Fitting a minibinder to a Streptomyces ATP/GTP-binding protein

This site on a Streptomyces ATP/GTP-binding protein mixes small and nonpolar residues with arginines, glutamates and polar loops. A binder has to cover the nonpolar surface without taking water from polar groups that it cannot then partner.

Target: MSAAAAAPRTATAPPTVWEPGSVIVLVGPPASGKSTWTSARFPPSARVSLDFFRGMLTDSEADQGASEEALALRALVLEGRLRRARTTVCDSTSIEAAARADLLARAHAHGRPVAAVRFDTPLEECLARNAARERTVPEGVVRAMHTALPTVEELYAEGFTAVHHPGDTTP

Starting 78-residue minibinder: SGYVSPELKALIRAPVEFLLKAFKKMGELQSVSEKELQEFVDDMMEQLRDDYDDFYSDEEWEAGREYFRELWLELRAQ

Backbone model:
Amino acid sequence: MSAAAAAPRTATAPPTVWEPGSVIVLVGPPASGKSTWTSARFPPSARVSLDFFRGMLTDSEADQGASEEALALRALVLEGRLRRARTTVCDSTSIEAAARADLLARAHAHGRPVAAVRFDTPLEECLARNAARERTVPEGVVRAMHTALPTVEELYAEGFTAVHHPGDTTP
Amino acid sequence: SGYVSPELKALIRAPVEFLLKAFKKMGELQSVSEKELQEFVDDMMEQLRDDYDDFYSDEEWEAGREYFRELWLELRAQ
């Protein structure tokens, strides 16, 4: 195995055709274009959201592991798609760094490519797009999420084999 | 204060911890005003409710808003 010096340091354009079984992790603040980018490129069946699985779980008082169960459900769906070489798009928030690590581990276990699409929309643009929305997010939340955006180098250090800029964040 | 289930408490804790960490990183944690905190509560709880509306009663959602505020203040003081 060659030294890691061959890994790119910069974000690249996303491919037009993804290698089968790819795991694509969306990383970006509110109003950065994640949903628009995804819906223009992938069917709903390709999207795996931890928040969706959390929403499906029972609120029984005996069940104190709802986040763990949501991760288990996501893992089962992702496992099935990885085995079938189906590309999966994961809309992860910045508060789910552990979830990114889990996704990386599972993709690597199947020898599948794993890429991040990093939405580095400038803060001022995120704020402006947010203010133009029907339902706005408080500026402090936008700033917090923009501040938490990992750098391209941090994403490579996490183990992503490619880090892409989205290119076109409009429909 | 009203009842908030352990499941809803866990859902609330994640955004609270995220915001605290981000504002600490920006060096602004101690300058977050009461008005700004209320904005965070309103926004984050509405987003949770959009995803989980019929999982919890109106009364529990309202109690969750107070839980968010209390948790923020508790964790910021640590």

Every structure here is a computed model, and each effect on binding is predicted from the modelled interface rather than measured. Residues belong to the binder unless marked as the target's. At the start, helix 1 lies against target I95 and the helix spanning target G140 to A148, while helix 2 covers target P138, G140 and V141. Each mutant is made from, and compared with, the best design so far, the incumbent.

We begin with D to L at position 50, in helix 2, where the aspartate has no stable partner on the target. The substitution is predicted to be strongly advantageous and is carried forward. The leucine rests against target Q64, and its backbone hydrogen-bonds to target R54 and S67. D53 also reaches target Q64, and K25 bonds to the backbone of target T147. Probably leucine is easier to bury than a carboxylate, letting this backbone settle against the target.

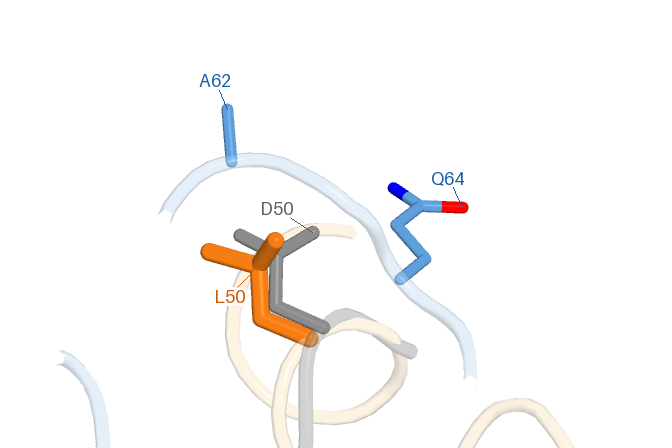
D to L at position 50 near target A62 and Q64, with the old binder laid onto the new pose, the old side chain gray, the new orange and target residues blue. Only one of the repeated predictions is pictured each time, with dashes for its possible hydrogen bonds; the description keeps to bonds found in a majority of the models.

The next mutant combines E to I at position 39 with D to E at position 43, both helix 2 residues that lean on target P138. The pair is predicted to be severely damaging. No reliable pose emerges, so contacts cannot tell us which substitution matters.

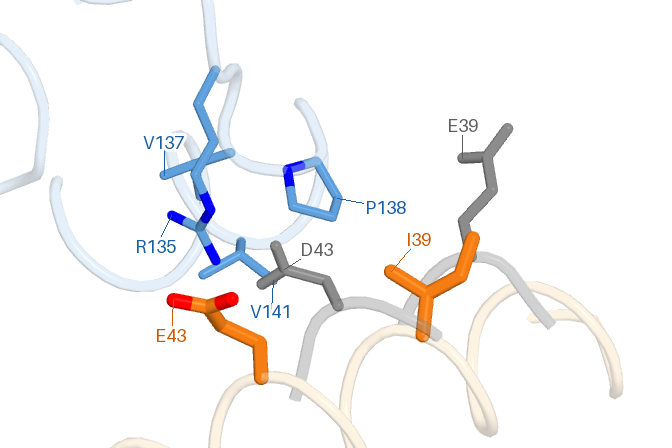
E to I at position 39 and D to E at position 43, with target R135, V137, P138 and V141.

F to Q at position 23 comes with R to K at position 49. F23, in helix 1, covers target G140, while R49, in helix 2, only grazes target Q64 and S67. The predicted damage is large, and the binder cannot be placed with confidence. Glutamine may be a poor substitute for a flat ring over exposed glycine backbone, though the lysine could also contribute.

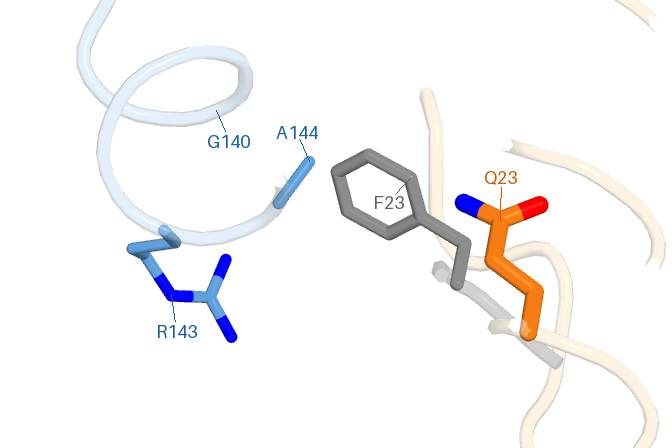
F to Q at position 23, laid onto the earlier pose, with target G140, R143 and A144.

D to N at position 51 neutralizes a helix 2 residue that touches target L50 and forms a salt bridge with target R54. This is predicted to be tolerated, essentially neutral, and the incumbent stays. Asparagine keeps the contact with target L50 but loses the bridge, suggesting that the charge pair adds little net benefit.

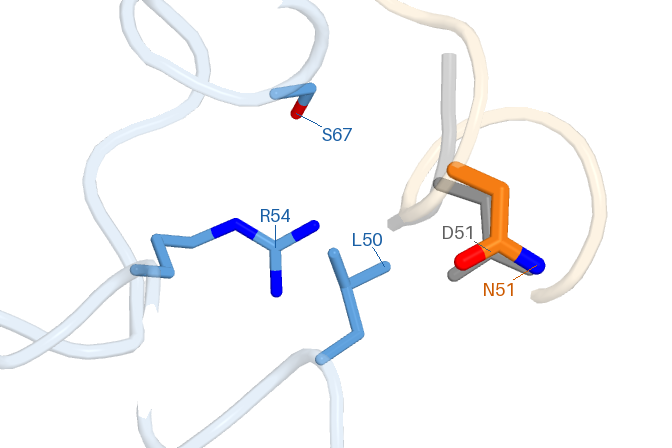
D to N at position 51, with target L50, R54 and S67.

E to L at position 39 replaces the glutamate lying against target P138. The prediction is a tolerated substitution with no real gain, so E39 remains. Leucine meets the same proline, which apparently needs no charge from this neighbour.

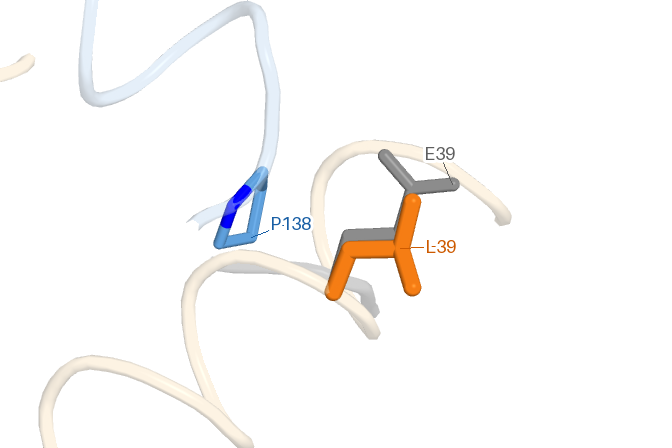
E to L at position 39, beside target P138.

Now take L to I at position 19 with E to W at position 28. L19, in helix 1, brushes target A144, and E28, in a loop, makes a salt bridge with target R143. Together they are predicted to be very damaging, leaving no trustworthy pose. The lost charge pair or a β-branched residue in the helix could be responsible.

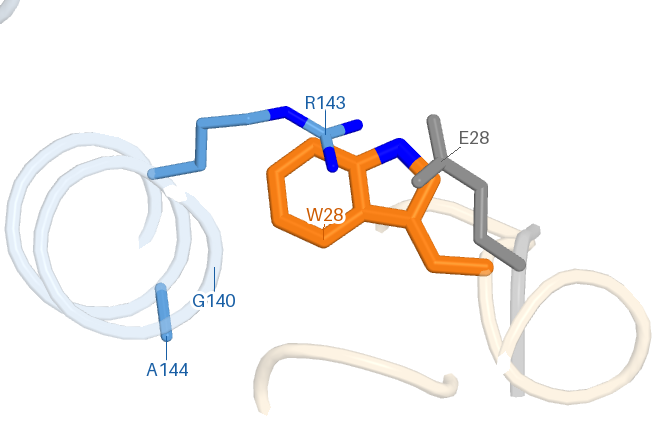
E to W at position 28, laid onto the earlier pose, with target G140, R143 and A144.

F to V at position 18 is paired with D to L at position 51. F18 nestles among target I95, A144, M145 and A148, and D51 meets target L50 and R54. This mutant is predicted to be heavily damaging, and its placement is uncertain. Valine is probably too short to fill the ring's space, but tolerance of asparagine at 51 does not clear leucine of blame.

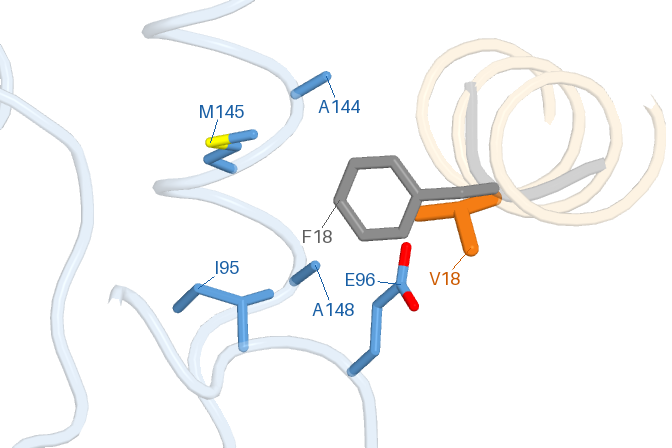
F to V at position 18, laid onto the earlier pose, with target I95, E96, A144, M145 and A148.

A to L at position 22 enlarges a helix 1 residue whose methyl group sits on target A144. On its own, this is predicted to be severely damaging. There is no dependable pose to inspect, but I suspect the helices approach too closely here to admit leucine.

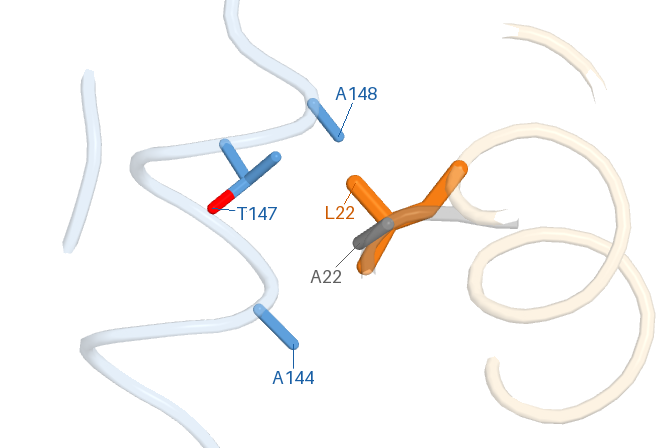
A to L at position 22, with target A144, T147 and A148.

D to T at position 51 and Y to Q at position 52 alter neighbours in helix 2. The aspartate contacts target L50 and R54, and the tyrosine lies on target L71. Heavy damage is predicted, with the binding geometry unresolved. Losing aromatic cover of that leucine is one plausible cause, and threonine's low helix propensity is another.

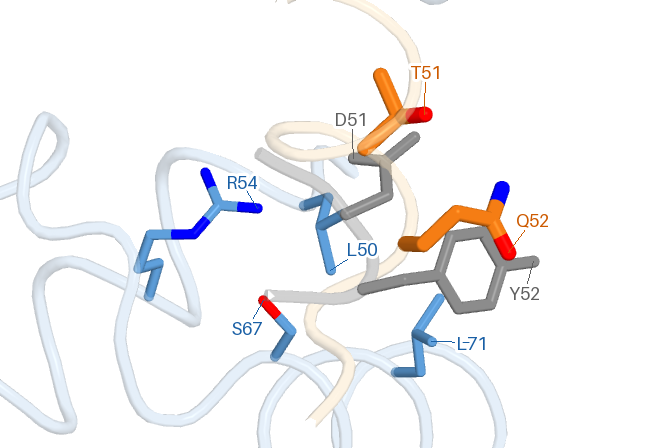
D to T at position 51 and Y to Q at position 52, laid onto the earlier pose, with target L50, R54, S67 and L71.

D to G at position 53 removes a helix 2 side chain that rests on target Q64. It is predicted to be advantageous, and the mutant becomes the incumbent. The glycine backbone hydrogen-bonds to target S67, R49 lies along target Q64 and bonds to it, and binder L50 now presses against target R54, although K25 loses its bond to target T147. Glycine's size and flexibility may allow a closer backbone fit.

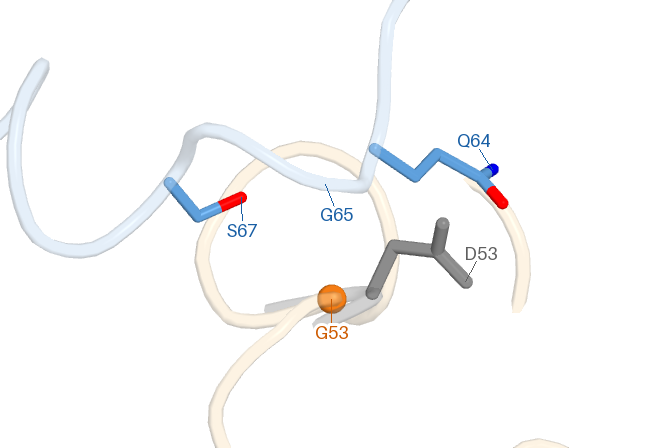
D to G at position 53, with target Q64, G65 and S67.

M to F at position 44 puts a ring where helix 2 meets target V141. This is predicted to be tolerated without improvement, so methionine stays. The ring reaches target M145 as well as V141. Elsewhere E46 bonds to target Q64, D54 rearranges its bonds to target S67, and binder L50 loses its own bond to that serine. The gains and losses may cancel.

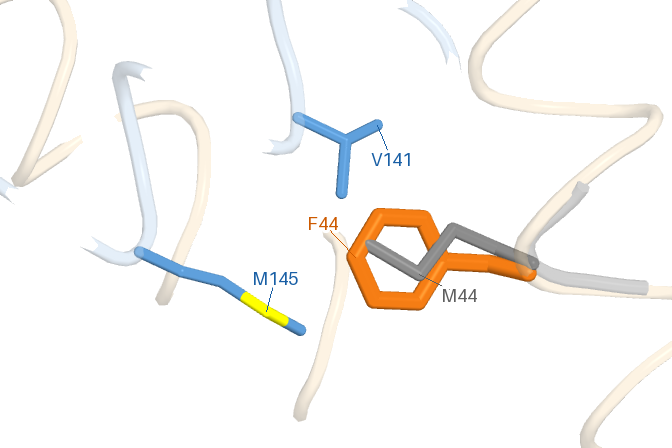
M to F at position 44, with target V141 and M145.

V to I at position 4 accompanies D to Y at position 43. V4 is a loop residue without lasting target contact, and D43 touches target P138. The combination is predicted to be advantageous, and both substitutions are kept. Tyrosine spreads across target V137, P138 and V141, while I4 still has no steady partner. K25 regains its bond to target T147, and binder D51 its bridge to target R54. Broader nonpolar cover is the likelier explanation, although the substitutions are not tested separately.

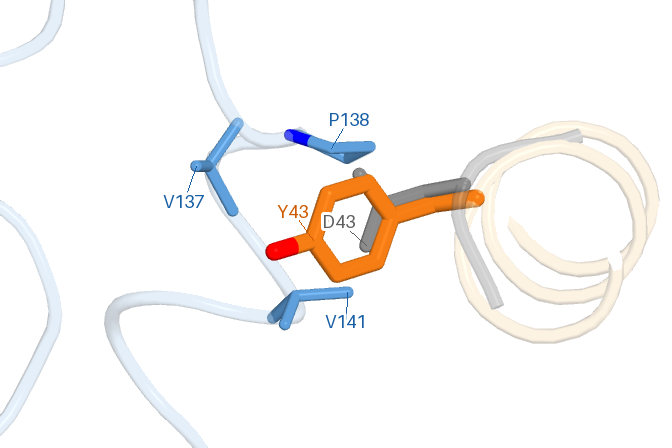
D to Y at position 43, with target V137, P138 and V141.

Y to I at position 43 exchanges that ring over target V137, P138 and V141 for a branched aliphatic group. The exchange is predicted to be strongly damaging. Isoleucine reaches only the proline, and the K25 hydrogen bond and binder D51 salt bridge disappear. Hydrophobicity alone seems insufficient without the ring's reach.

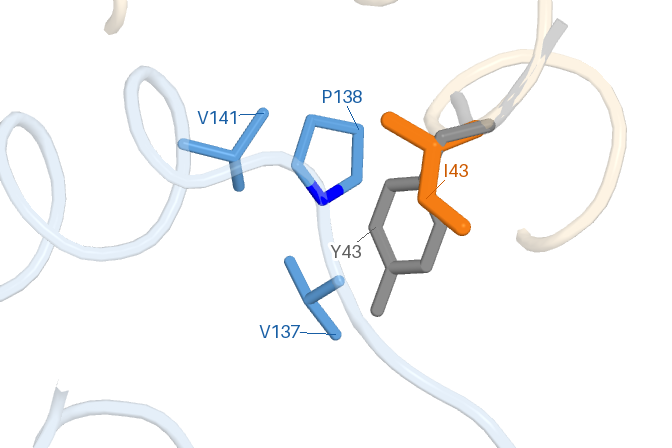
Y to I at position 43, with target V137, P138 and V141.

R to Y at position 49 replaces the arginine that both lies against target Q64 and hydrogen-bonds to it. This is predicted to be damaging. Tyrosine keeps the contact without the bond, and F23 loses a contact with target A144. Arginine's flexible, hydrogen-donating side chain probably suits the glutamine better.

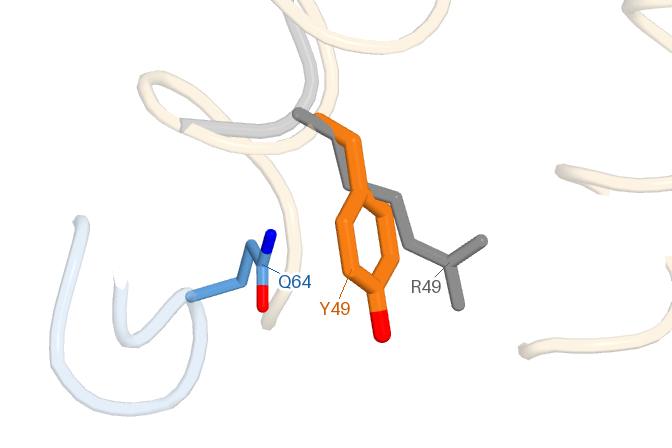
R to Y at position 49, beside target Q64.

A to L at position 22 now appears with K to H at position 25. The alanine faces target A144, and the lysine bonds to the backbone of target T147. Severe damage is predicted. Leucine touches target A144 and A148, but F18 and F23 lose target A144, M26 loses target R143, and histidine scarcely reaches target T147. This looks like leucine wedging the helices apart, consistent with its earlier result alone, though histidine may add to the cost.

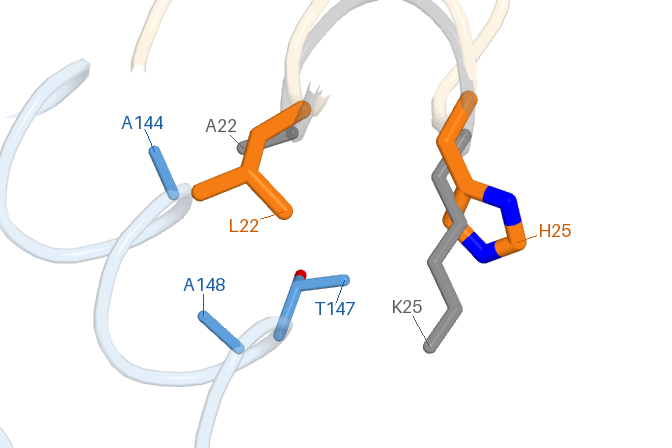
A to L at position 22 and K to H at position 25, with target A144, T147 and A148.

L to F at position 19 is combined with R to Y at position 49. L19 skims target A144, and R49 bonds to target Q64. The pair is predicted to be damaging. F19 gains contact with target V141 and A144, but M44 loses the former and F23 the latter, while Y49 touches target Q64 without bonding. Tyrosine alone could explain the decline, with phenylalanine seemingly just taking over its neighbours' contacts.

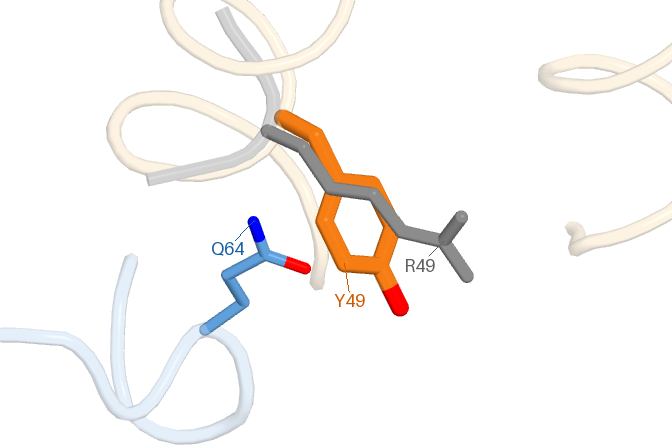
R to Y at position 49, with target Q64.

The best design, predicted to be far better than the start, carries V to I at position 4, D to Y at position 43, D to L at position 50 and D to G at position 53. Its interface is modelled with confidence.

Final sequence: SGYISPELKALIRAPVEFLLKAFKKMGELQSVSEKELQEFVDYMMEQLRLDYGDFYSDEEWEAGREYFRELWLELRAQ

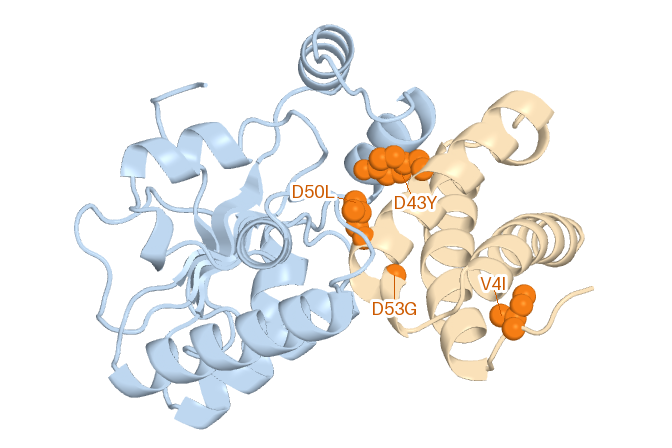
The final complex, with the target pale blue, the binder pale orange and side chains that differ from the start as orange spheres.

On helix 1, the predictions favor a small residue at 22 against target A144. The best design flanks it with aromatic F18 and F23, lays M26 across target R143 and T147, and keeps the polar contacts of K25 and E28, though none of these five is tested alone. On helix 2, they favor a broad ring at 43 over target V137, P138 and V141, arginine at 49 for target Q64, and leucine at 50 with glycine at 53, whose backbones bond to target S67. Y52 and F55 cover target L71. There is room for leucine at 39, phenylalanine at 44 or asparagine at 51, without evident gain. The predictions argue against bulk at 22, isoleucine at 43, tyrosine at 49 and aspartate at 50 or 53.